A binder for this site on the N-terminal methionine N(alpha)-acetyltransferase NatC, from Opisthokonta, faces a mixed chemical problem. The surface is rich in tyrosines, which offer both flat rings and hydrogen-bonding hydroxyls, and in arginines, whose charges are costly to bury without a partner.

The target sequence, which may be one domain of the protein: MATALPPIDYVGYESEHQLAGMMSLIENDLSEPYSIYTYRYFLHQWPKLSFLAMDKEKCIGVIVCRLDRHGTKSNRGYIAMLAVSKEYRKRKIGSTLVQMAIEAMKTAGADEIVLETEYTNQSAIALYQQMGFIKDKRLFRYYLNGVDAFRLKLFCRTESSVPQ

The starting design, a helical minibinder of 78 residues: MTREELEELLLEVAEELEEKGEKGDNMREQTEAFREFIEFAKEQGFTPDQILEVFKRAGILTPNQAQIVFRLVEKLAQ

Computed backbone of the complex, before any changes:
Amino acid sequence: MATALPPIDYVGYESEHQLAGMMSLIENDLSEPYSIYTYRYFLHQWPKLSFLAMDKEKCIGVIVCRLDRHGTKSNRGYIAMLAVSKEYRKRKIGSTLVQMAIEAMKTAGADEIVLETEYTNQSAIALYQQMGFIKDKRLFRYYLNGVDAFRLKLFCRTESSVPQ
Amino acid sequence: MTREELEELLLEVAEELEEKGEKGDNMREQTEAFREFIEFAKEQGFTPDQILEVFKRAGILTPNQAQIVFRLVEKLAQ
Repeated sequence: MATALPPIDYVGYESEHQLAGMMSLIENDLSEPYSIYTYRYFLHQWPKLSFLAMDKEKCIGVIVCRLDRHGTKSNRGYIAMLAVSKEYRKRKIGSTLVQMAIEAMKTAGADEIVLETEYTNQSAIALYQQMGFIKDKRLFRYYLNGVDAFRLKLFCRTESSVPQ
Repeated sequence: MTREELEELLLEVAEELEEKGEKGDNMREQTEAFREFIEFAKEQGFTPDQILEVFKRAGILTPNQAQIVFRLVEKLAQ
């Protein structure tokens, strides 16, 4: 007899009532927790660029992004945080959250989207590459523990192919 | 010095850090650059809250950079 998997609801960030669940999930992936002010830096300025995956009232996935709009040549989206509950891995939650964030940043005017990940994190790199990200550069001793990062980049806009 | 001028300086700092990204100790260099910027802003008469507002308006921080900046500015307020 097949056991039905719990349904997953994907919702946008709305207010700080969601913050405790987001912080709890992200902290599990960090050696040192971010302060609440670090979360507020992103969530207060770009609330429409963050999404949650919910199993009823439980936050089981989170993505937090920003869009830099003060340049004159291009707008750069940035995936600042992504976390998925270990109990819910392999259900495409990470890829779903990333796809939602990409669409939101594109709609908000992003020309490109970037992120950093540990250079040895093959599963994360494969996930992003399947979505069209390319390796942009390797960042030496990017993390506090001395680990290098890859910066991955997705080009969101194609220059017009129409002459004139 | 105006707040807008301070913001322009921060954008120059961020651009320089990005240009160095493949060569140096990124976390140490970022910490030192932000410390120098914050100390300069204090010397110009900006309060901790005004300095934080400049970082918010510039919109250039990663989570790790934001954590560093908030810690450095918190120390300034003590």

Every structure here is a computed model, and every binding outcome is a prediction drawn from such models rather than a measurement. Each round makes substitutions in the template, the best design so far, and only a variant that improves on it is carried forward.

Round 1. How would you characterise the predicted outcome of M27Y in the binder's helix 2, together with G59Y in the loop before helix 4?

Result: Impaired binding is predicted. Binder Tyr27 keeps methionine's contact with target Leu144, reaches Tyr143 and adds a backbone hydrogen bond with Arg141. Binder Tyr59 rests against target Trp46 and Asp68, but the loop loses backbone bonds from position 59 to target Arg66 and from position 60 to target Tyr41. Those losses may outweigh the added packing.

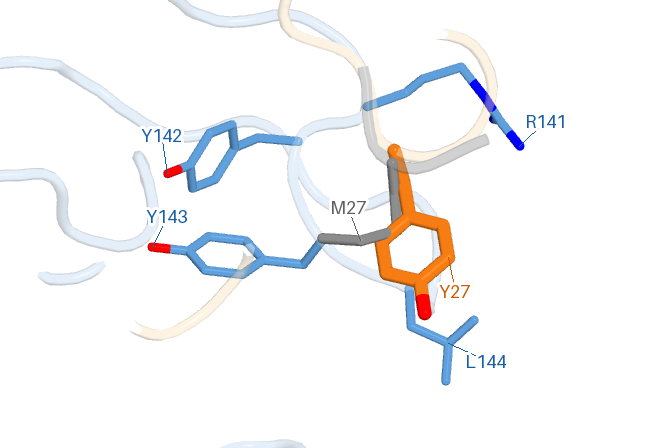
M27Y beside target Arg141, Tyr143 and Leu144, with the old side chain in gray, the new one in orange and target residues in blue. These views use one predicted model apiece and draw its polar contacts as dashes; the text counts only contacts that most of the models share.

Round 2. Which tag fits F55L in helix 3 with Q67Y in helix 4: better, worse or tie?

Result: Worse, by a large predicted margin. Binder Gln67 hydrogen-bonds to target Thr38 and the backbone of Pro33 and Ser35, whereas tyrosine keeps only the packing against Tyr34. Binder position 55 just grazes target Tyr41 with either side chain. The lost bonds are a plausible cost, but this pair cannot apportion the blame.

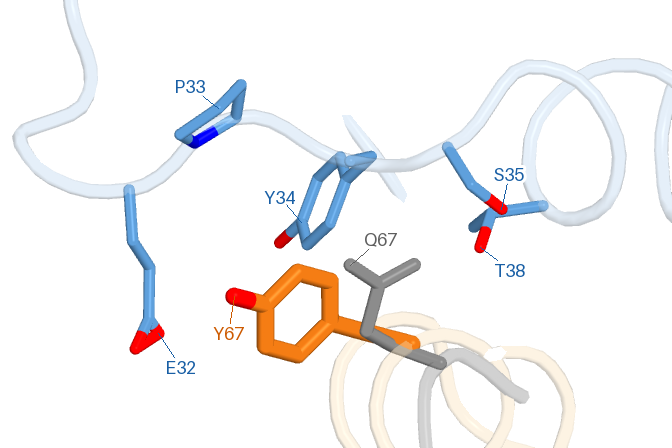
Q67Y with target Pro33, Tyr34, Ser35 and Thr38.

Round 3. Does I60A in the loop, with F70L in helix 4, compromise predicted binding relative to the template?

Result: Yes, severely. In the template, the backbone of binder Ile60 bonds to target Tyr41 and Arg66, while binder Phe70 lies against target Tyr37, Thr38 and Tyr41. The variant cannot be placed reliably on the target, so its contacts are unknown. Shrinking both hydrophobic side chains may remove support around Tyr41.

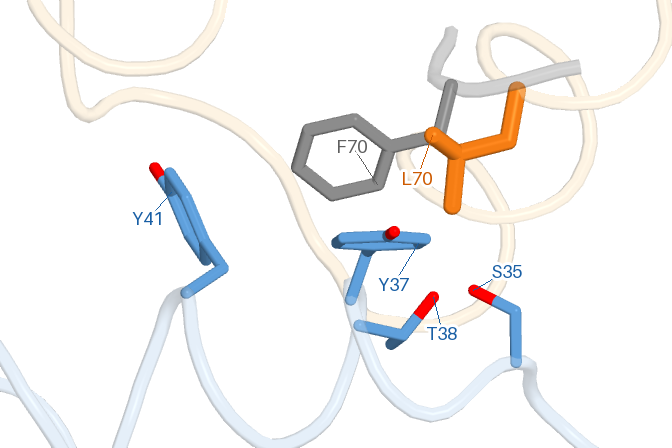
F70L beside target Tyr37, Thr38 and Tyr41.

Round 4. Does the variant with M27L in helix 2 and P63A in helix 4 retain less predicted affinity than the template?

Result: No, it is predicted to hold more, and becomes the template. Binder Leu27 still touches target Leu144 and gains a backbone bond with Arg141. Binder Ala63 keeps proline's packing against target Tyr34 and Phe42, trading that against Tyr78, Ala80 and Met81 for a backbone bond to Tyr78. Unlike proline, alanine has an amide hydrogen to donate. Nearby, binder Thr62 gains a bond to target Tyr142, while binder Asn64 loses one to target Tyr34. Either substitution could be responsible for the gain.

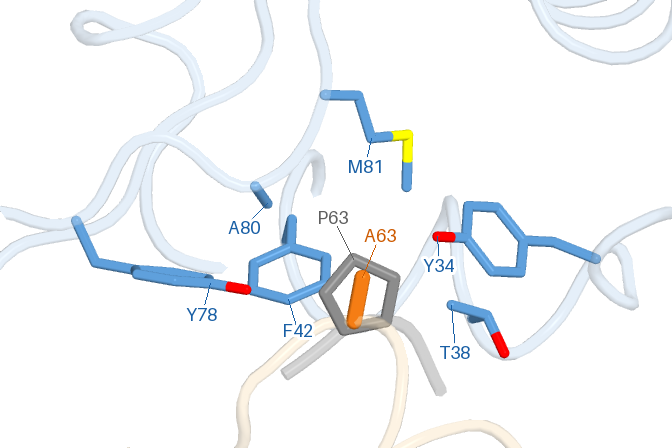
P63A among target Tyr34, Phe42, Tyr78, Ala80 and Met81.

Round 5. What binding outcome is expected from L61E in the loop and R71K in helix 4?

Result: Greatly impaired binding, by prediction. Binder Leu61 leans on target Tyr41 and bonds through its backbone to Tyr41 and Arg66. Glutamate swaps these for packing against Arg66 and a salt bridge with target Arg76, and binder Gly59 and Ile60 also lose their bonds to Arg66. Binder position 71 leaves target Leu144 to pair with target Glu32. The new salt bridges seem poor compensation for the loop's hydrogen bonds.

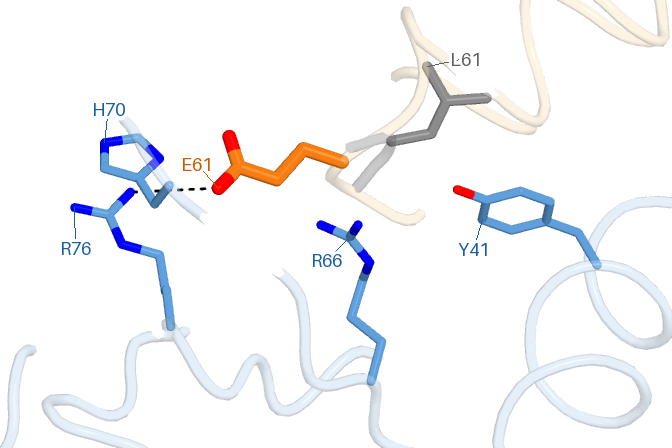
L61E with target Tyr41, Arg66 and Arg76.

Round 6. Is A63F, alone in helix 4, better, worse or a tie?

Result: Worse in the prediction. Phenylalanine preserves alanine's contacts and additionally reaches target Thr38, Ala80 and Met81. Binder Gln67 gains packing against Thr38 but loses its bond to the backbone of target Pro33. More contact does not help here, perhaps because the ring crowds the pocket and shifts helix 4.

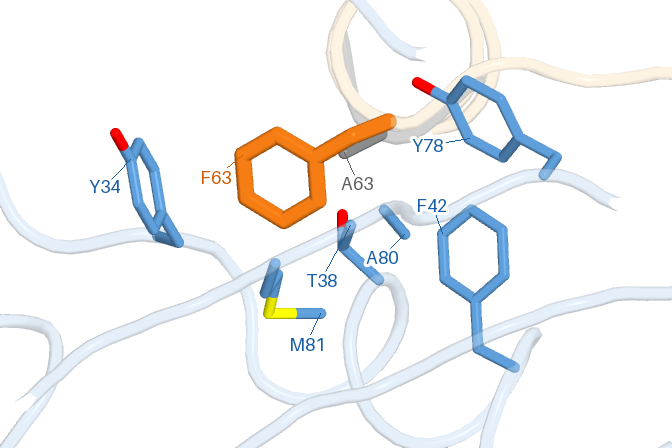
A63F among target Tyr34, Thr38, Phe42, Ala80 and Met81.

Round 7. Do E18D in helix 1 and G59E in the loop compromise modelled binding?

Result: Yes, they compromise it. The shorter binder Asp18 keeps salt bridges with target Arg76 and Arg151 and a backbone bond to Lys137, but loses the salt bridge to that lysine. Binder Glu59 gives up glycine's bond to target Arg66, touching Trp46 and His70 and approaching Asp68. Repulsion between those carboxylates may contribute.

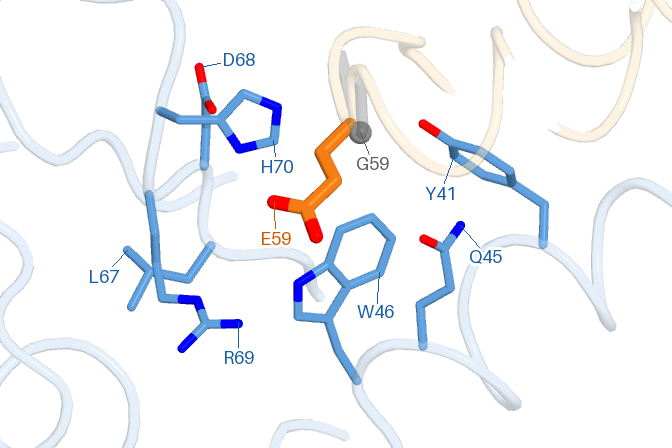
G59E near target Trp46, Asp68 and His70.

Round 8. Does E18D, now paired with N64V in helix 4, leave less predicted affinity than the template has?

Result: No, the computed affinity rises, and both substitutions enter the template. Binder Asp18 behaves as in round 7. Binder Val64 loses asparagine's bond to the backbone of target Tyr142 but nestles against both Tyr142 and Tyr143. Elsewhere, binder Lys56 leaves target Tyr41, and binder Gln67 loses its bond to target Pro33. A compact nonpolar group plausibly suits the tyrosine rings, though neither substitution is tested alone.

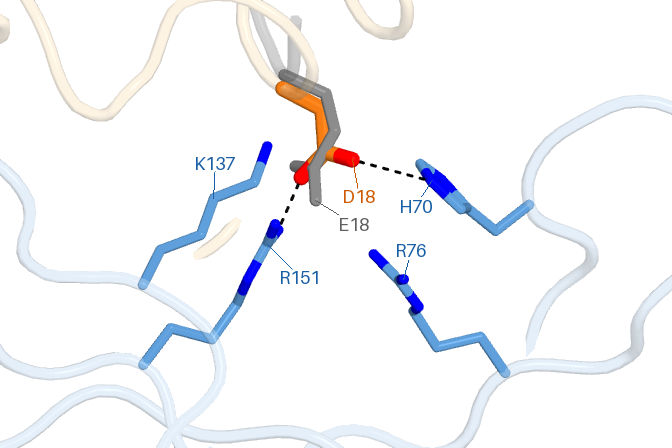
E18D with target Arg76, Lys137 and Arg151.

Round 9. How would you describe the predicted effect of V64Y and Q67H, both in helix 4?

Result: Sharply impaired binding in the model. Binder Tyr64 keeps valine's partners and adds packing and a hydrogen bond at target Leu144. Binder His67 bonds to target Glu32 and still touches Tyr34, but forfeits glutamine's bonds to Ser35 and Thr38. Binder Asp18 also parts from target Arg76. Bulk at position 64, lost bonds at 67, or both may be responsible.

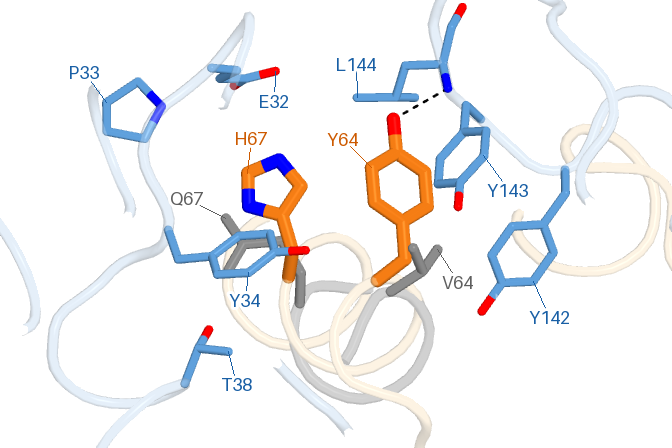
Q67H and V64Y with target Glu32, Tyr34, Thr38 and Tyr142 through Leu144.

Round 10. How would you tag the loop substitution I60G: better, worse or tie?

Result: Worse, as computed. Glycine keeps the backbone bonds to target Tyr41 and Arg66 and adds one to Asp68, but neighbouring binder Gly59 loses its bond to Arg66. Binder Asp18 exchanges a salt bridge with target Arg76 for one with Lys137. Consecutive glycines may leave the loop too flexible.

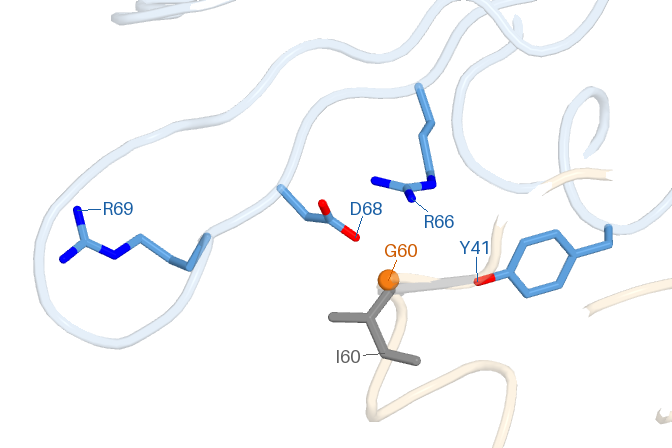
I60G beside target Tyr41, Arg66 and Asp68.

Round 11. Is predicted binding compromised by E19D in helix 1 with I60M in the loop?

Result: Yes, it is. Binder position 19 loses its faint contact with target Lys137, while binder Met60 makes the same backbone bonds as isoleucine. Binder Lys56 regains target Tyr41, and binder Asp18 loses target Arg76. These small shifts explain little; branched isoleucine may brace the loop better than flexible methionine.

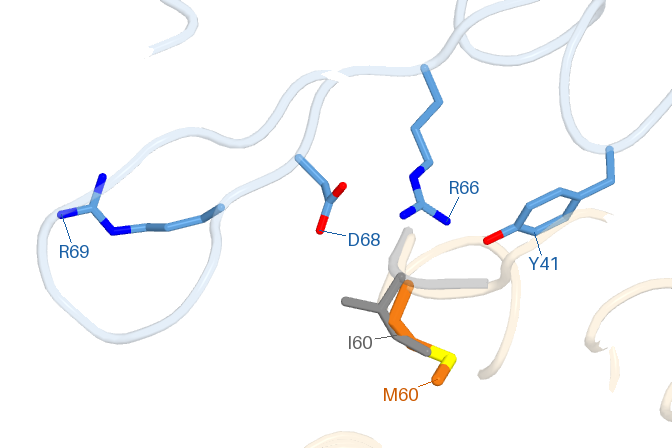
I60M with target Tyr41, Arg66, Asp68 and Arg69.

Round 12. Is the variant with G59A in the loop and F70W in helix 4 expected to retain less affinity than the template?

Result: Yes, far less is predicted. No dependable bound arrangement emerges, so the fate of binder Gly59's bond to target Arg66, and of binder Phe70's packing, is unknown. Alanine restricts backbone shapes open to glycine, and tryptophan needs more room than phenylalanine; either could spoil the fit.

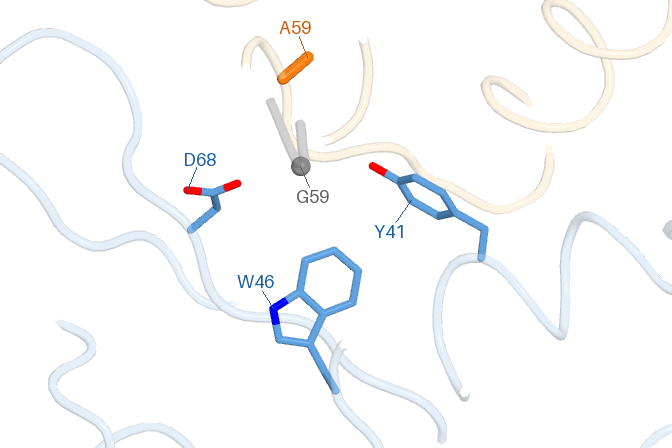
G59A, with the variant laid onto the earlier design's pose, near target Tyr41, Trp46 and Asp68.

Round 13. What outcome is predicted for D18P in helix 1 with F70E in helix 4?

Result: Heavily impaired binding is expected. Binder Pro18 loses aspartate's links to target Arg76, Lys137 and Arg151, and binder Glu22 also leaves Lys137. Proline may additionally distort the helix. Binder Glu70 bonds to target Ser35 and still touches Tyr37, but no longer covers Thr38 and Tyr41. Separate patches suffer together, so their costs cannot be disentangled.

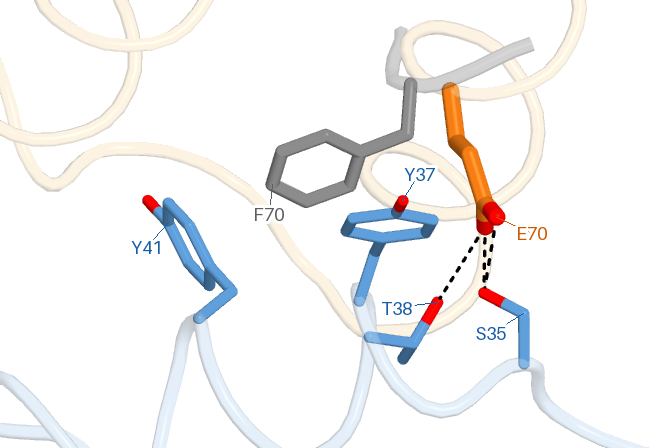
F70E beside target Ser35, Tyr37, Thr38 and Tyr41.

Round 14. Better, worse or tie: where does E32R in the binder's helix 2 fall?

Result: Roughly a predicted tie, so the template stays. Neither side chain makes lasting contact with the target, which probably explains why a charge reversal is tolerated.

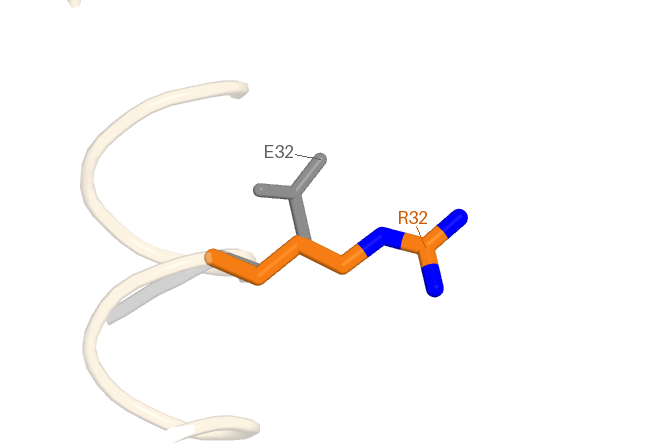
E32R, with no target residue close enough to be drawn.

Round 15. Does F55L in helix 3, on its own, compromise computed binding?

Result: Yes, greatly. Both side chains merely brush target Tyr41, so direct contact does not explain it. Binder Lys56 gains a backbone bond to target Gln45, and binder Asp18 loses target Arg76. Phe55 may support the binder's own fold, and its replacement could also account for much of the drop in round 2.

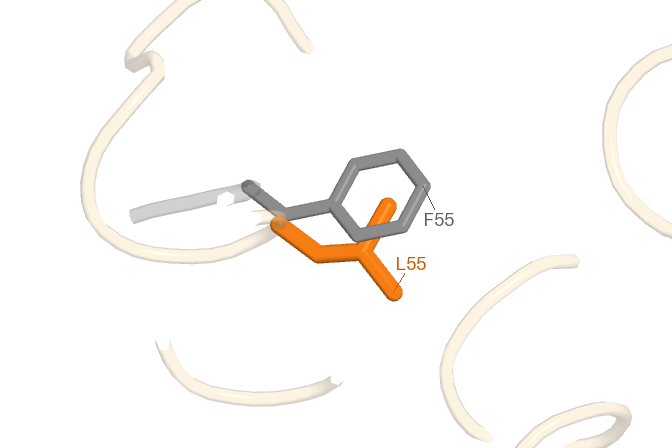
F55L, with no target residue near enough to appear.

Round 16. Do D25A, in the loop before helix 2, and the reversion L27M leave the binder with less predicted affinity?

Result: Yes, much less in the model. Binder Ala25 loses aspartate's packing and salt bridge with target Arg141. Binder Asn26 loses its bonds to target Phe140, and binder Glu22 leaves target Lys137. Binder Met27 keeps leucine's contacts and adds target Tyr142 and Tyr143, yet neither this nor new polar links to target Lys73 and Gln45 compensates. Asp25 may anchor this stretch, although it is never changed alone.

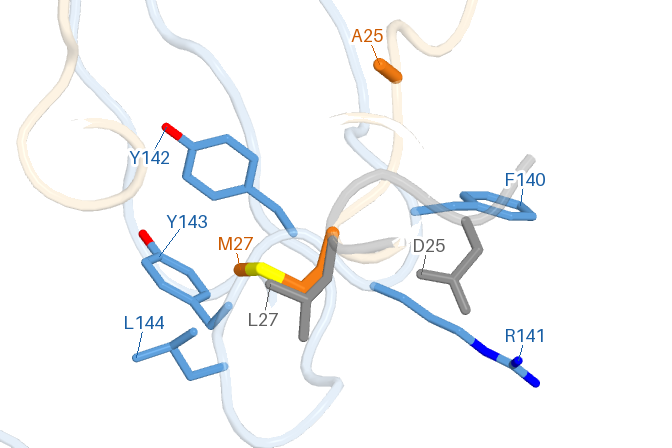
L27M and D25A along target Phe140 through Leu144.

Round 17. How would you characterise the predicted outcome of Q67E in helix 4?

Result: Improved binding is predicted, and Glu67 joins the template. It retains glutamine's packing against target Tyr34 and Leu144 and its bonds to Thr38 and the Ser35 backbone. It adds packing and a bond to the Ser35 side chain, plus a bond from its own backbone to Thr38. A carboxylate of nearly the same shape probably suits these hydroxyl and amide donors better.

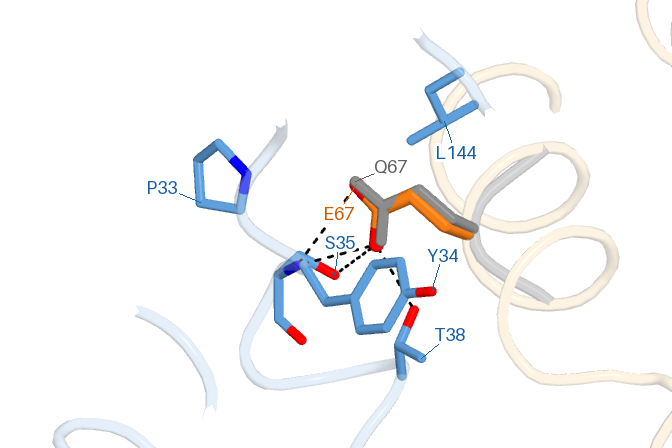
Q67E with target Tyr34, Ser35, Thr38 and Leu144.

Round 18. Which tag suits E12A with E22G, both in helix 1: better, worse or tie?

Result: About a tie in the prediction, and neither is kept. Binder position 12 has no persistent target contact before or after. Binder Gly22 gives up glutamate's packing against target Lys137 and only skims Arg138, Leu139 and Phe140, suggesting that this packing is dispensable.

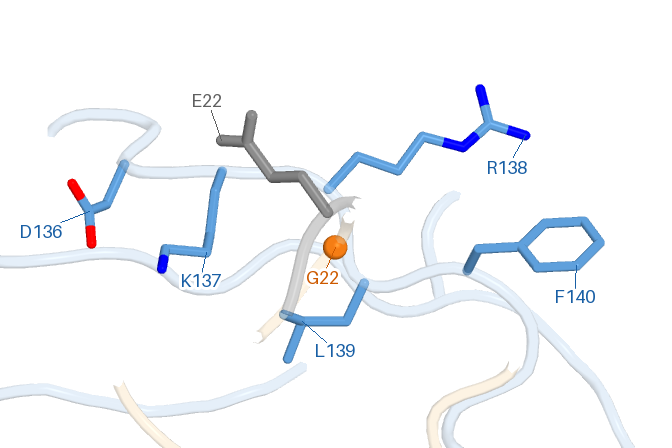
E22G near target Lys137, Arg138, Leu139 and Phe140.

The best design overall carries E18D, M27L, P63A, N64V and Q67E. It is predicted to bind far better than the start, with a confidently modelled interface.

Its sequence: MTREELEELLLEVAEELDEKGEKGDNLREQTEAFREFIEFAKEQGFTPDQILEVFKRAGILTAVQAEIVFRLVEKLAQ

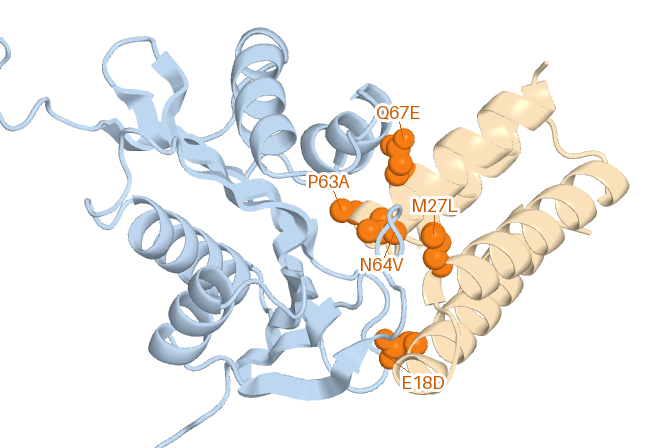
The whole final complex, with the target in pale blue, the binder in pale orange and side chains that differ from the start as orange spheres.

The predictions favor a binder whose loop at positions 59 to 61 presents its backbone to target Tyr41 and Arg66, with glycine, isoleucine and leucine the best combination tried. In helix 4 they favor a small alanine at 63 by target Tyr34, Phe42 and Tyr78, a compact valine at 64 against Tyr142 and Tyr143, a carboxylate at 67 for Ser35 and Thr38, and phenylalanine at 70 across Tyr37, Thr38 and Tyr41. Elsewhere they favor acids at binder positions 18 and 25 facing the target's arginines, with binder Asn26 and Leu27 pairing with the backbone of target Phe140 and Arg141. Several of these preferences rest on paired substitutions and remain tentative.

The models argue against bulk at binder position 63, against trading the loop's hydrogen bonds for extra packing or salt bridges, and against shrinking binder Phe55, which matters despite scarcely meeting the target.